# Mutating a minibinder against a Herpetosiphon polyketide cyclase/dehydrase

## The starting design

The starting design was a 90-residue helical minibinder directed at a polyketide cyclase/dehydrase from Herpetosiphon. All structures and binding changes described here were computed, not observed.

Target sequence: MPIGQVAFVNHCDIAAPRELCFRYISDFTHDPEWWLPVTSSQRICGQGLGAIYEQVASVGVLHFSSLIEITAYHPEQSMAFTITSHGVMHCQVQYDFSDHGGITTFTMSSTISFLPMWIRLIAPIFKGLLIQQVTSHFAILKQQIEMLAAVEA

Starting binder sequence: MEESKKQLELLAELLEELFEVPFEELSKYGSEKQLKEFFKSVYAFLPFLAMFYPDKEEQEPIIKLYEKFKKYEKKYKKKFKKKDKKKEKK

Predicted starting complex, target first:
């Protein structure tokens, strides 16, 4: 693992069909519904593999802009994408979906590389907090998808 | 009391200390370019970190830290302008 690279895995079990989970999660325009600081998420070109989205997260007067590019796309099974923001960070993310008895296990594997040297040196200090906060967002995601499943059922 | 807010307040205090060391070194021995790059890094990293926290009250310590470093940058821009004028007159 390169110095300053942060890698972690999060998962949650969602009481919904794998197809619904994939359809909702793979469409990044839904991100504001479960990753609440994201205020804007728009597909700017492409569909599926190679699609590009532009996102903005807003925190008070602070704004975080990023581009998402889908780099692997296997409907209902898995996908991969990158997130980049103004030469500060590059993130590679893998989504995996598995079905067990009508419950979908959603797994997010993230690798974050920071370009500024001083951030790279302190990255291990905040890794655990990042993992914790992703888990908090997953609780919202689970609620959103399970409500959709109840309506479609 | 919300544990995530207390954890974030402790993180912001730690980040303030960790940022002040390189800031002091760059302000004493660094170039204007190096200090500008440091501030760019701070301004990119703090919003990135803050977006992981969905509650606005939990985000506040990071916002305050951002504003503190904006004030530091203004102070040092004036300092470098004075330093440049001195060099030109020598």
């Amino acid at each position: 693992m390169p110095i300053g690279q942060v890698a972690f895995v999060n998962h949650c079990d969602i009481a919904a069909p794998r197809e619904l989970c994939f359809r909702y999660i793979s469409d990044f325009t839904h991100d504001p519904e479960w990753w609440l600081p994201v205020t804007s998420s728009q597909r700017i070109c492409g569909q599926g593999l190679g699609a590009i989205y532009e996102q903005v997260a807003s925190v008070g007067v602070l704004h975080f802009s990023s581009l998402i590019e889908i780099t692997a796309y296997h409907p209902e099974q898995s996908m991969a994408f990158t997130i980049t923001s103004h030469g500060v960070m590059h993130c590679q993310v893998q989504y995996d979906f598995s079905d067990h008895g009508g419950i979908t296990t959603f797994t997010m594997s993230s690798t974050i590389s920071f370009l500024p040297m001083w951030i790279r040196l302190i990255a291990p200090i905040f890794k655990g907090l990042l993992i914790q906060q992703v888990t908090s967002h997953f609780a919202i995601l689970k609620q959103q998808i399970e409500m959709l499943a109840a309506v479609e059922a | 009391m919300e544990e995530s807010k207390k954890q974030l307040e402790l993180l912001a205090e730690l980040l303030e200390e960790l940022f002040e060391v390189p800031f002091e070194e760059l302000s004493k021995y660094g170039s204007e370019k190096q200090l500008k790059e440091f501030f760019k890094s701070v301004y990119a990293f703090l919003p990135f970190l803050a977006m992981f926290y969905p509650d606005k009250e939990e985000q506040e310590p990071i916002i305050k830290l951002y504003e503190k470093f904006k004030k530091y940058e203004k102070k040092y821009k004036k300092k470098f302008k004075k330093k440049d004028k001195k060099k030109e007159k020598k």

Binder helix 2 lay across a largely hydrophobic site, running from the target's W118 past F126 and F64 to W35 and H137. Helix 1 rested against the target's W118, I122 and L129, while helix 3 reached its V59 and L62. Each trial mutated the best binder so far, called the template, which was kept unless a variant outperformed it.

## Helix 2 and its neighbours

Introducing L15R, L46I and A50V loosened predicted binding. In the template, these positions had met the target's I122, L62 (marginally) and V59, respectively. The variant could not be placed reliably. Charge beside I122 or β-branched side chains within helix 2 may have been responsible.

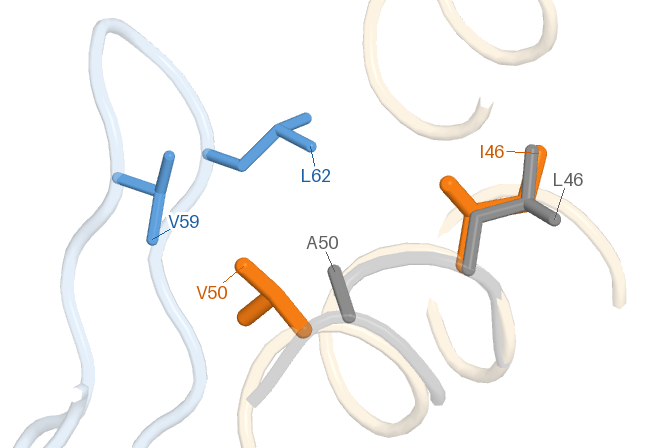
A50V and L46I near target V59 and L62, with old side chains in gray, new ones in orange and target residues in blue. Throughout, dashed lines are the polar contacts of just the one model drawn; the discussion ignores those that don't recur across predictions.

S41P, M51F and P54E together were predicted to be harmful. Binder S41 had hydrogen-bonded to the target's W118, M51 had lain against its W35, A57 and F64, and P54 against its H137. No dependable complex emerged. Proline removes the serine hydroxyl and can distort a helix, but its effect was not isolated.

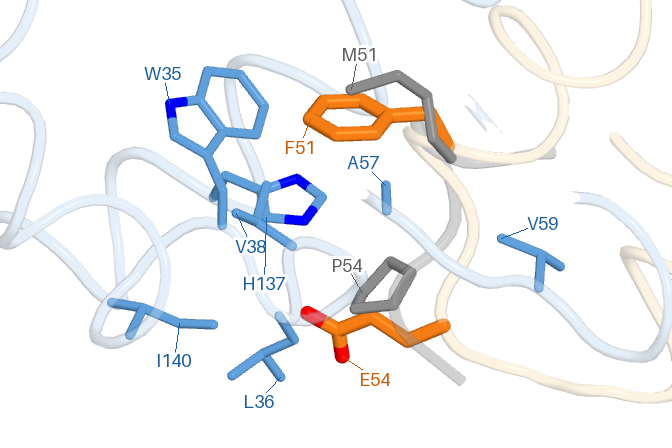
M51F and P54E near target W35, A57, V59 and H137.

The A44L variant was expected to bind on par with the template. Leucine kept alanine's contact with the target's V88 and added G87, suggesting room here but little reward for filling it.

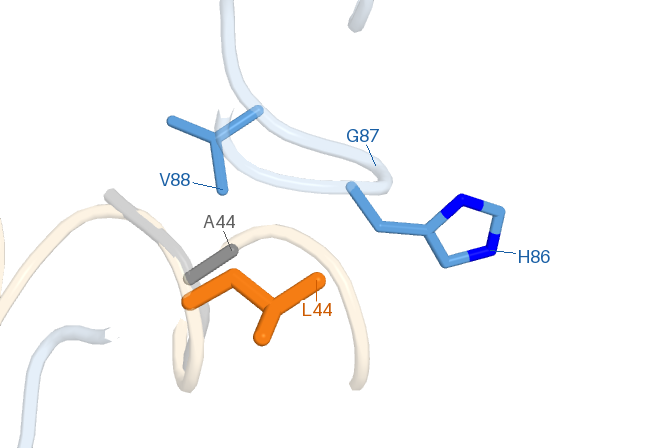
A44L beside target H86, G87 and V88.

For P47W, F48V and Y66F, computed binding was weaker than the template's. Binder P47 and Y66 had touched the target's L62, and F48 had nestled among its F64, M89 and F114. The variant's position was uncertain. Tryptophan may have crowded the interface, or valine may have left a cavity.

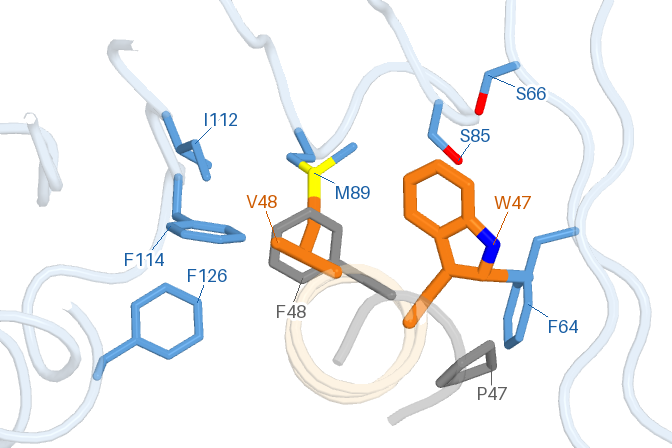
F48V and P47W near target F64, M89, F114 and F126.

With P47G alone, predicted binding held steady. Glycine only grazed the target's L62, H63 and F64, where proline had sat against L62 and F64, while binder L46 moved closer to L62. The proline ring therefore appeared dispensable.

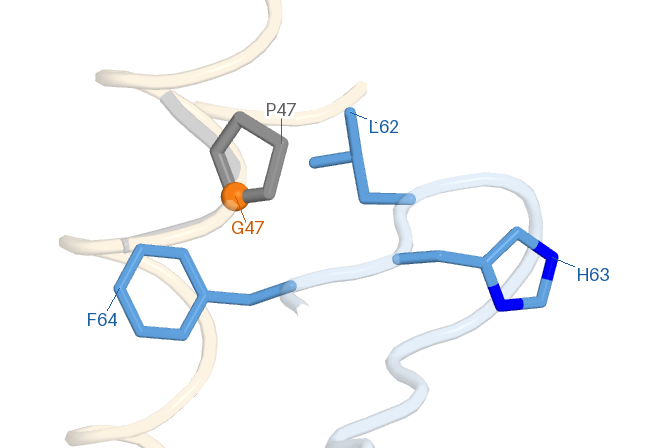
P47G beside target L62, H63 and F64.

Q7E, E20L and V42A were jointly inconsequential in the prediction. Position 7 largely withdrew from the target's L129, position 20 still had no lasting contact, and A42 reached the target's W118 as valine had. Binder F48 gained a contact, whereas M51 and F52 lost some.

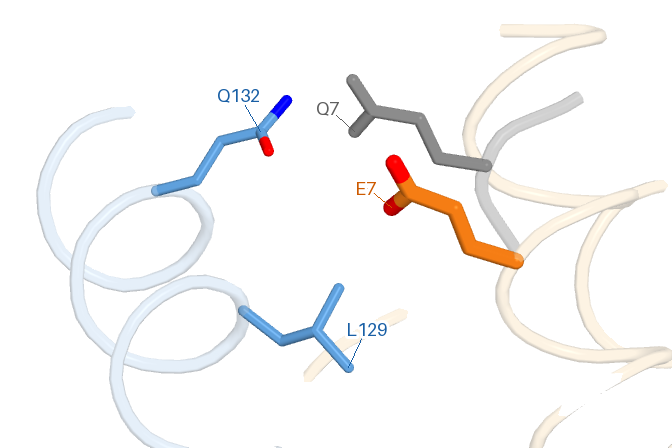
Q7E near target L129 and Q132.

The F52Y variant was expected to match the template. Tyrosine preserved the ring's contacts with the target's W35, L130, Q133 and V134, and the backbone hydrogen bond to H137. Its hydroxyl added no new interaction.

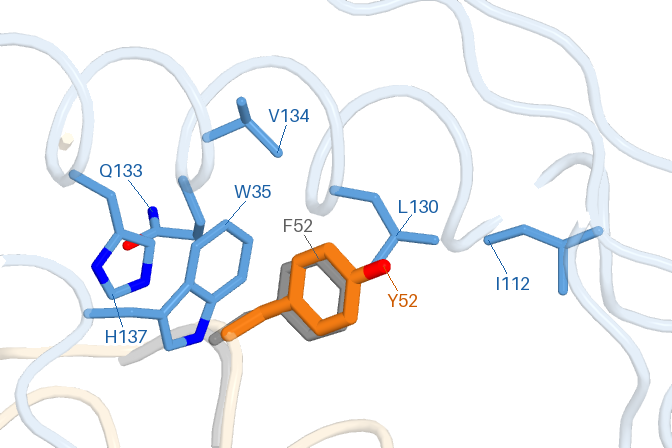
F52Y among target W35, L130, Q133, V134 and H137.

Modelled binding of the F19V, F45L and Y66R variant was weaker than the template's, and its placement was unresolved. Binder F19 had covered the target's W118, F45 its F114, I119 and F126, and Y66 its L62. Removing all three rings plausibly cost hydrophobic burial.

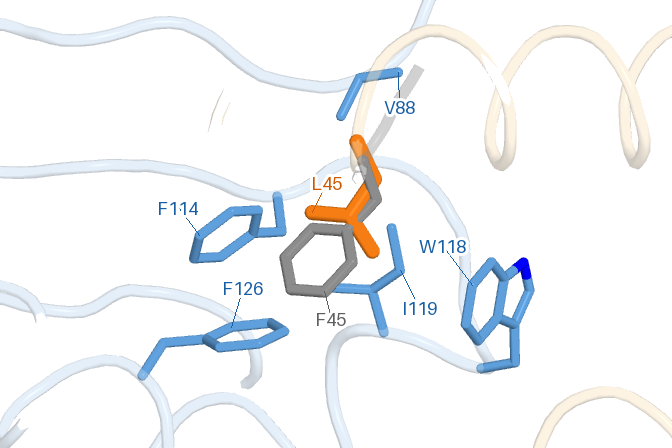
F45L near target F114, W118, I119 and F126.

Introducing A50E alone made predicted binding far looser. Alanine had sat against the target's V59, and with glutamate no credible arrangement was found. A larger, charged group probably suited this nonpolar spot poorly. Valine had also featured in a weaker variant, consistent with limited space.

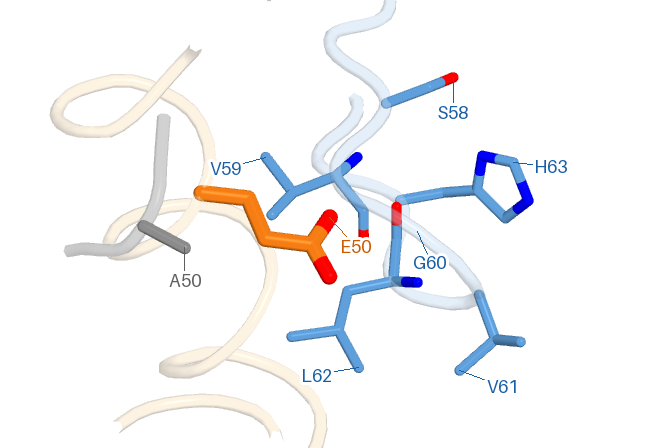
A50E, with the variant laid onto the earlier design's pose, near target V59, V61 and L62.

L15V, F45K and Q59M were predicted to be very harmful. The original residues had met the target's I122, its F114/I119/F126 patch and its V59, respectively. The variant lacked a trustworthy binding mode. Lysine facing the hydrophobic patch was the likeliest cause, though not tested alone.

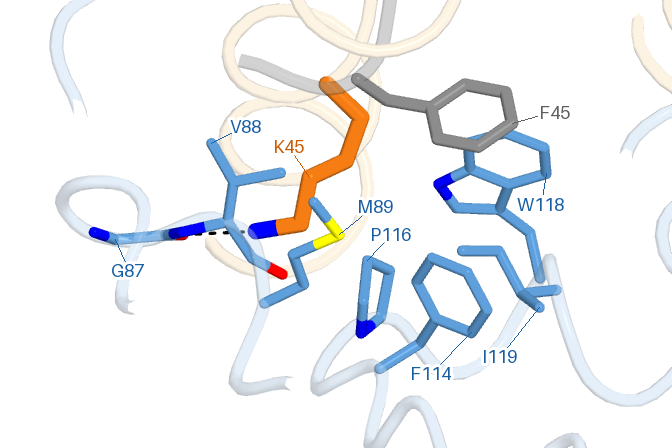
F45K near target F114, P116, W118 and I119.

The P47A variant was expected to bind more strongly and became the template. Alanine retained the target's F64 but lost L62. Binder S4 gained a hydrogen bond to the target's Q133, while F45 and F48 each lost a contact. These shifts did not clearly explain the gain. Alanine favors helices more than proline or glycine does, which may have steadied helix 2.

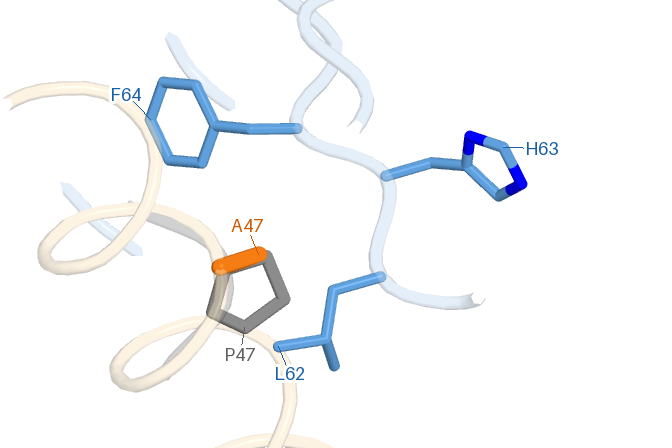
P47A beside target L62, H63 and F64.

## Contacts along the target's W118–I140 stretch

For L15Y, F52I and Y66W, computed binding was weaker than that of the new template. Y15 engaged the target's W118 and I122 more fully than leucine had, and W66 kept its V61 and L62. However, I52 lost the target's W35 and V134 and the hydrogen bond to H137, and binder S41 lost its bond to W118. These losses may have outweighed the gains.

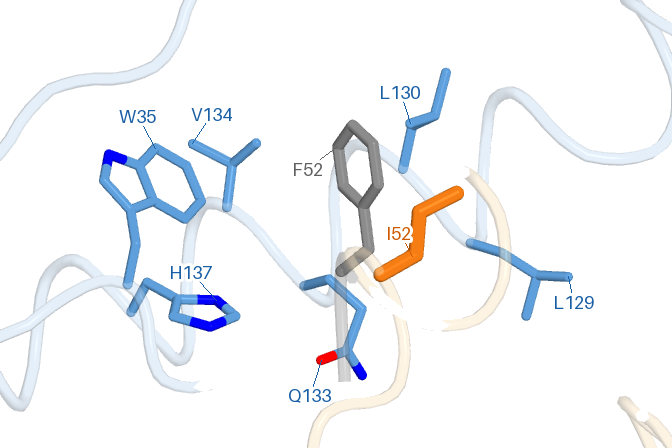
F52I among target W35, L130, Q133, V134 and H137.

With F19Y, F45L and L46K, predicted binding became far looser, and no pose could be trusted. Binder F19 had touched the target's W118, L46 had skimmed its L62, and F45 had spanned its W118, I119, I122 and F126. Loss of the F45 ring was again a suspect, although two polar substitutions accompanied it.

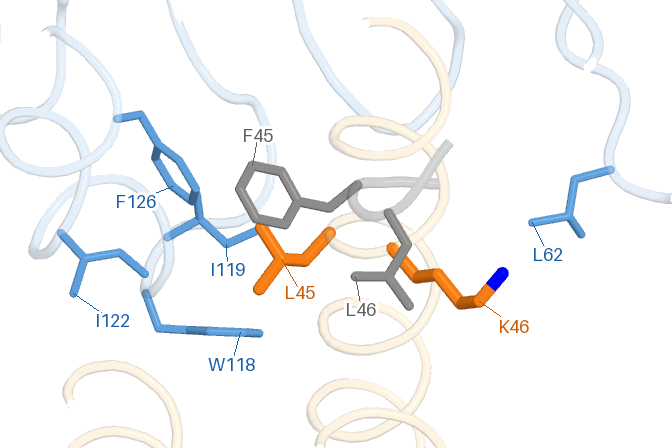
F45L and L46K near target L62, W118, I122 and F126.

F19I, M51Q and P54L were predicted to be beneficial and were carried forward. I19 kept phenylalanine's contact with the target's W118. Q51 gave up the target's F64 but added a hydrogen bond to W35 alongside the existing backbone one. Whereas proline had reached only the target's H137, L54 also covered L36, S136 and I140. The added bond and wider coverage could both have helped.

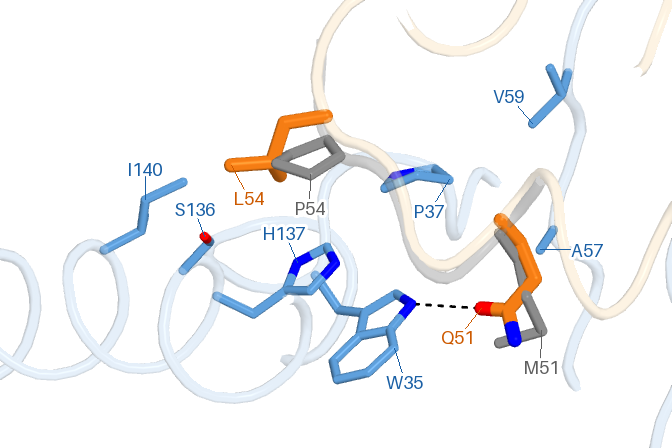
M51Q and P54L near target W35, A57, S136, H137 and I140.

The L11K, A12L and K40Y variant was expected to bind more strongly still, and it replaced the template. K11 kept leucine's contacts with the target's F126 and L129, presumably through its aliphatic stem, and hydrogen-bonded to the backbone of I125. Two previously unengaged positions joined the interface: L12 met the target's F126, while Y40 lay against its V88 and hydrogen-bonded to its H86 backbone. Their separate contributions were unresolved.

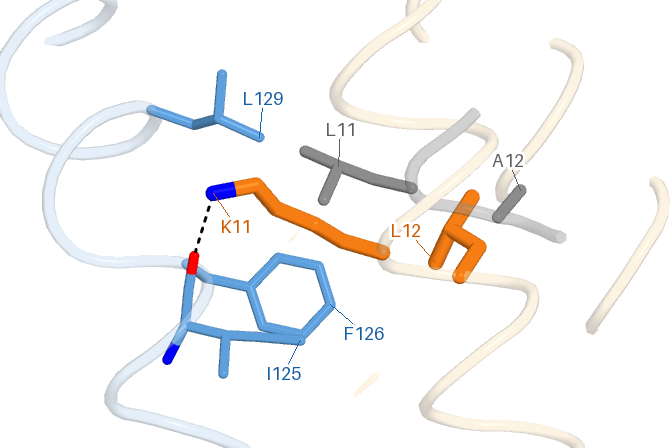
L11K and A12L beside target I125, F126 and L129.

Modelled binding with K11H, L18M and A47L was weaker than the template's. All three kept their target partners: I125 (including the hydrogen bond), F126 and L129 for H11, I122 for M18, and L62 and F64 for L47. Binder L15 and F45, however, lost the target's W118, and F45 also lost I122. Extra bulk at 47 may have shifted the binder, but the cause was unclear.

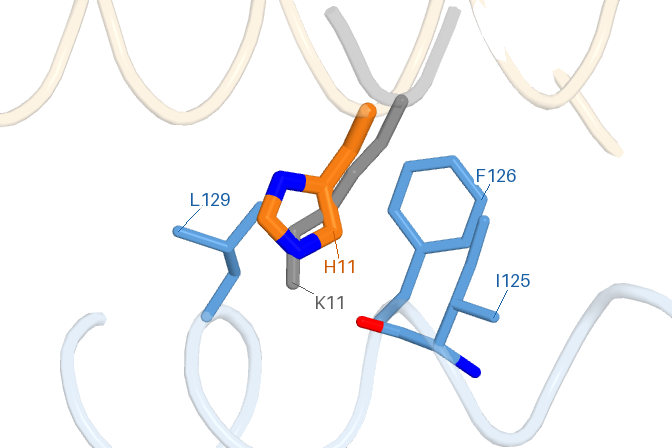
K11H beside target I125, F126 and L129.

Introducing L18I, L49F and F52A loosened predicted binding greatly. I18 still met the target's I122, and F49 extended from its F126 to L129 and L130. A52 kept only the backbone bond to the target's H137, abandoning W35, L130, Q133 and V134. As with isoleucine here, a vacated aromatic pocket was a plausible explanation.

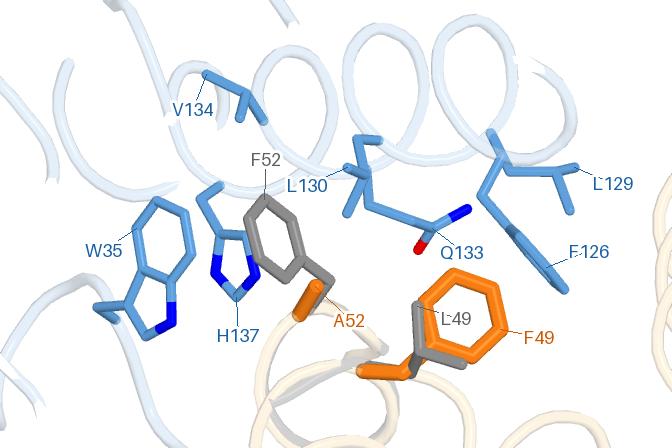
F52A and L49F near target W35, F126, L130 and V134.

## What the target wants from a binder

The best design carried L11K, A12L, F19I, K40Y, P47A, M51Q and P54L. It was predicted to bind far better than the starting design, with a confidently modelled interface.

Final binder sequence: MEESKKQLELKLELLEELIEVPFEELSKYGSEKQLKEFFYSVYAFLAFLAQFYLDKEEQEPIIKLYEKFKKYEKKYKKKFKKKDKKKEKK

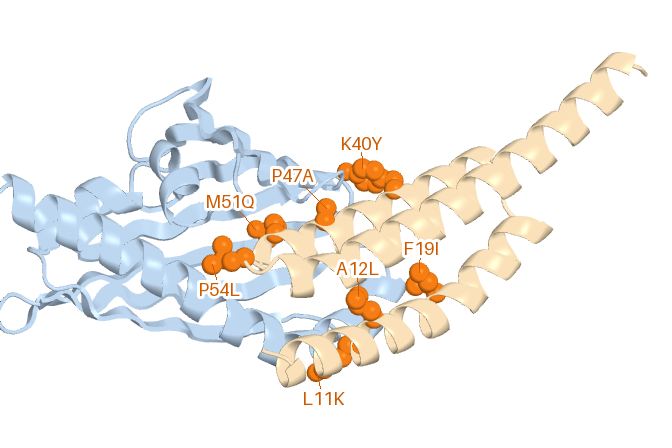
The whole final complex, with the target in pale blue, the binder in pale orange and side chains that differ from the start as orange spheres.

The predictions favored an aromatic core on binder helix 2: F45 against the target's F114–F126 patch, F48 against its F64 and M89, and phenylalanine or tyrosine at 52 beside its W35 and L130. Every variant that removed one of these rings fared worse, although each carried other mutations. Alanine was preferred at binder positions 47 and 50, and the clearest single-mutation lessons were to replace proline with alanine at 47 and keep glutamate out of 50.

Around that core, the predictions favored, in combination, aliphatic residues at binder positions 12, 15, 18 and 19 along the target's W118–F126 helix, and leucine at 54 near its I140. Polar groups fitted where they had hydrogen-bond partners: binder K11 with the target's I125 backbone, Y40 with its H86 backbone, S41 with W118 and Q51 with W35. Charges facing hydrophobic surface, proline within helix 2 and bulk at 47 appeared best avoided.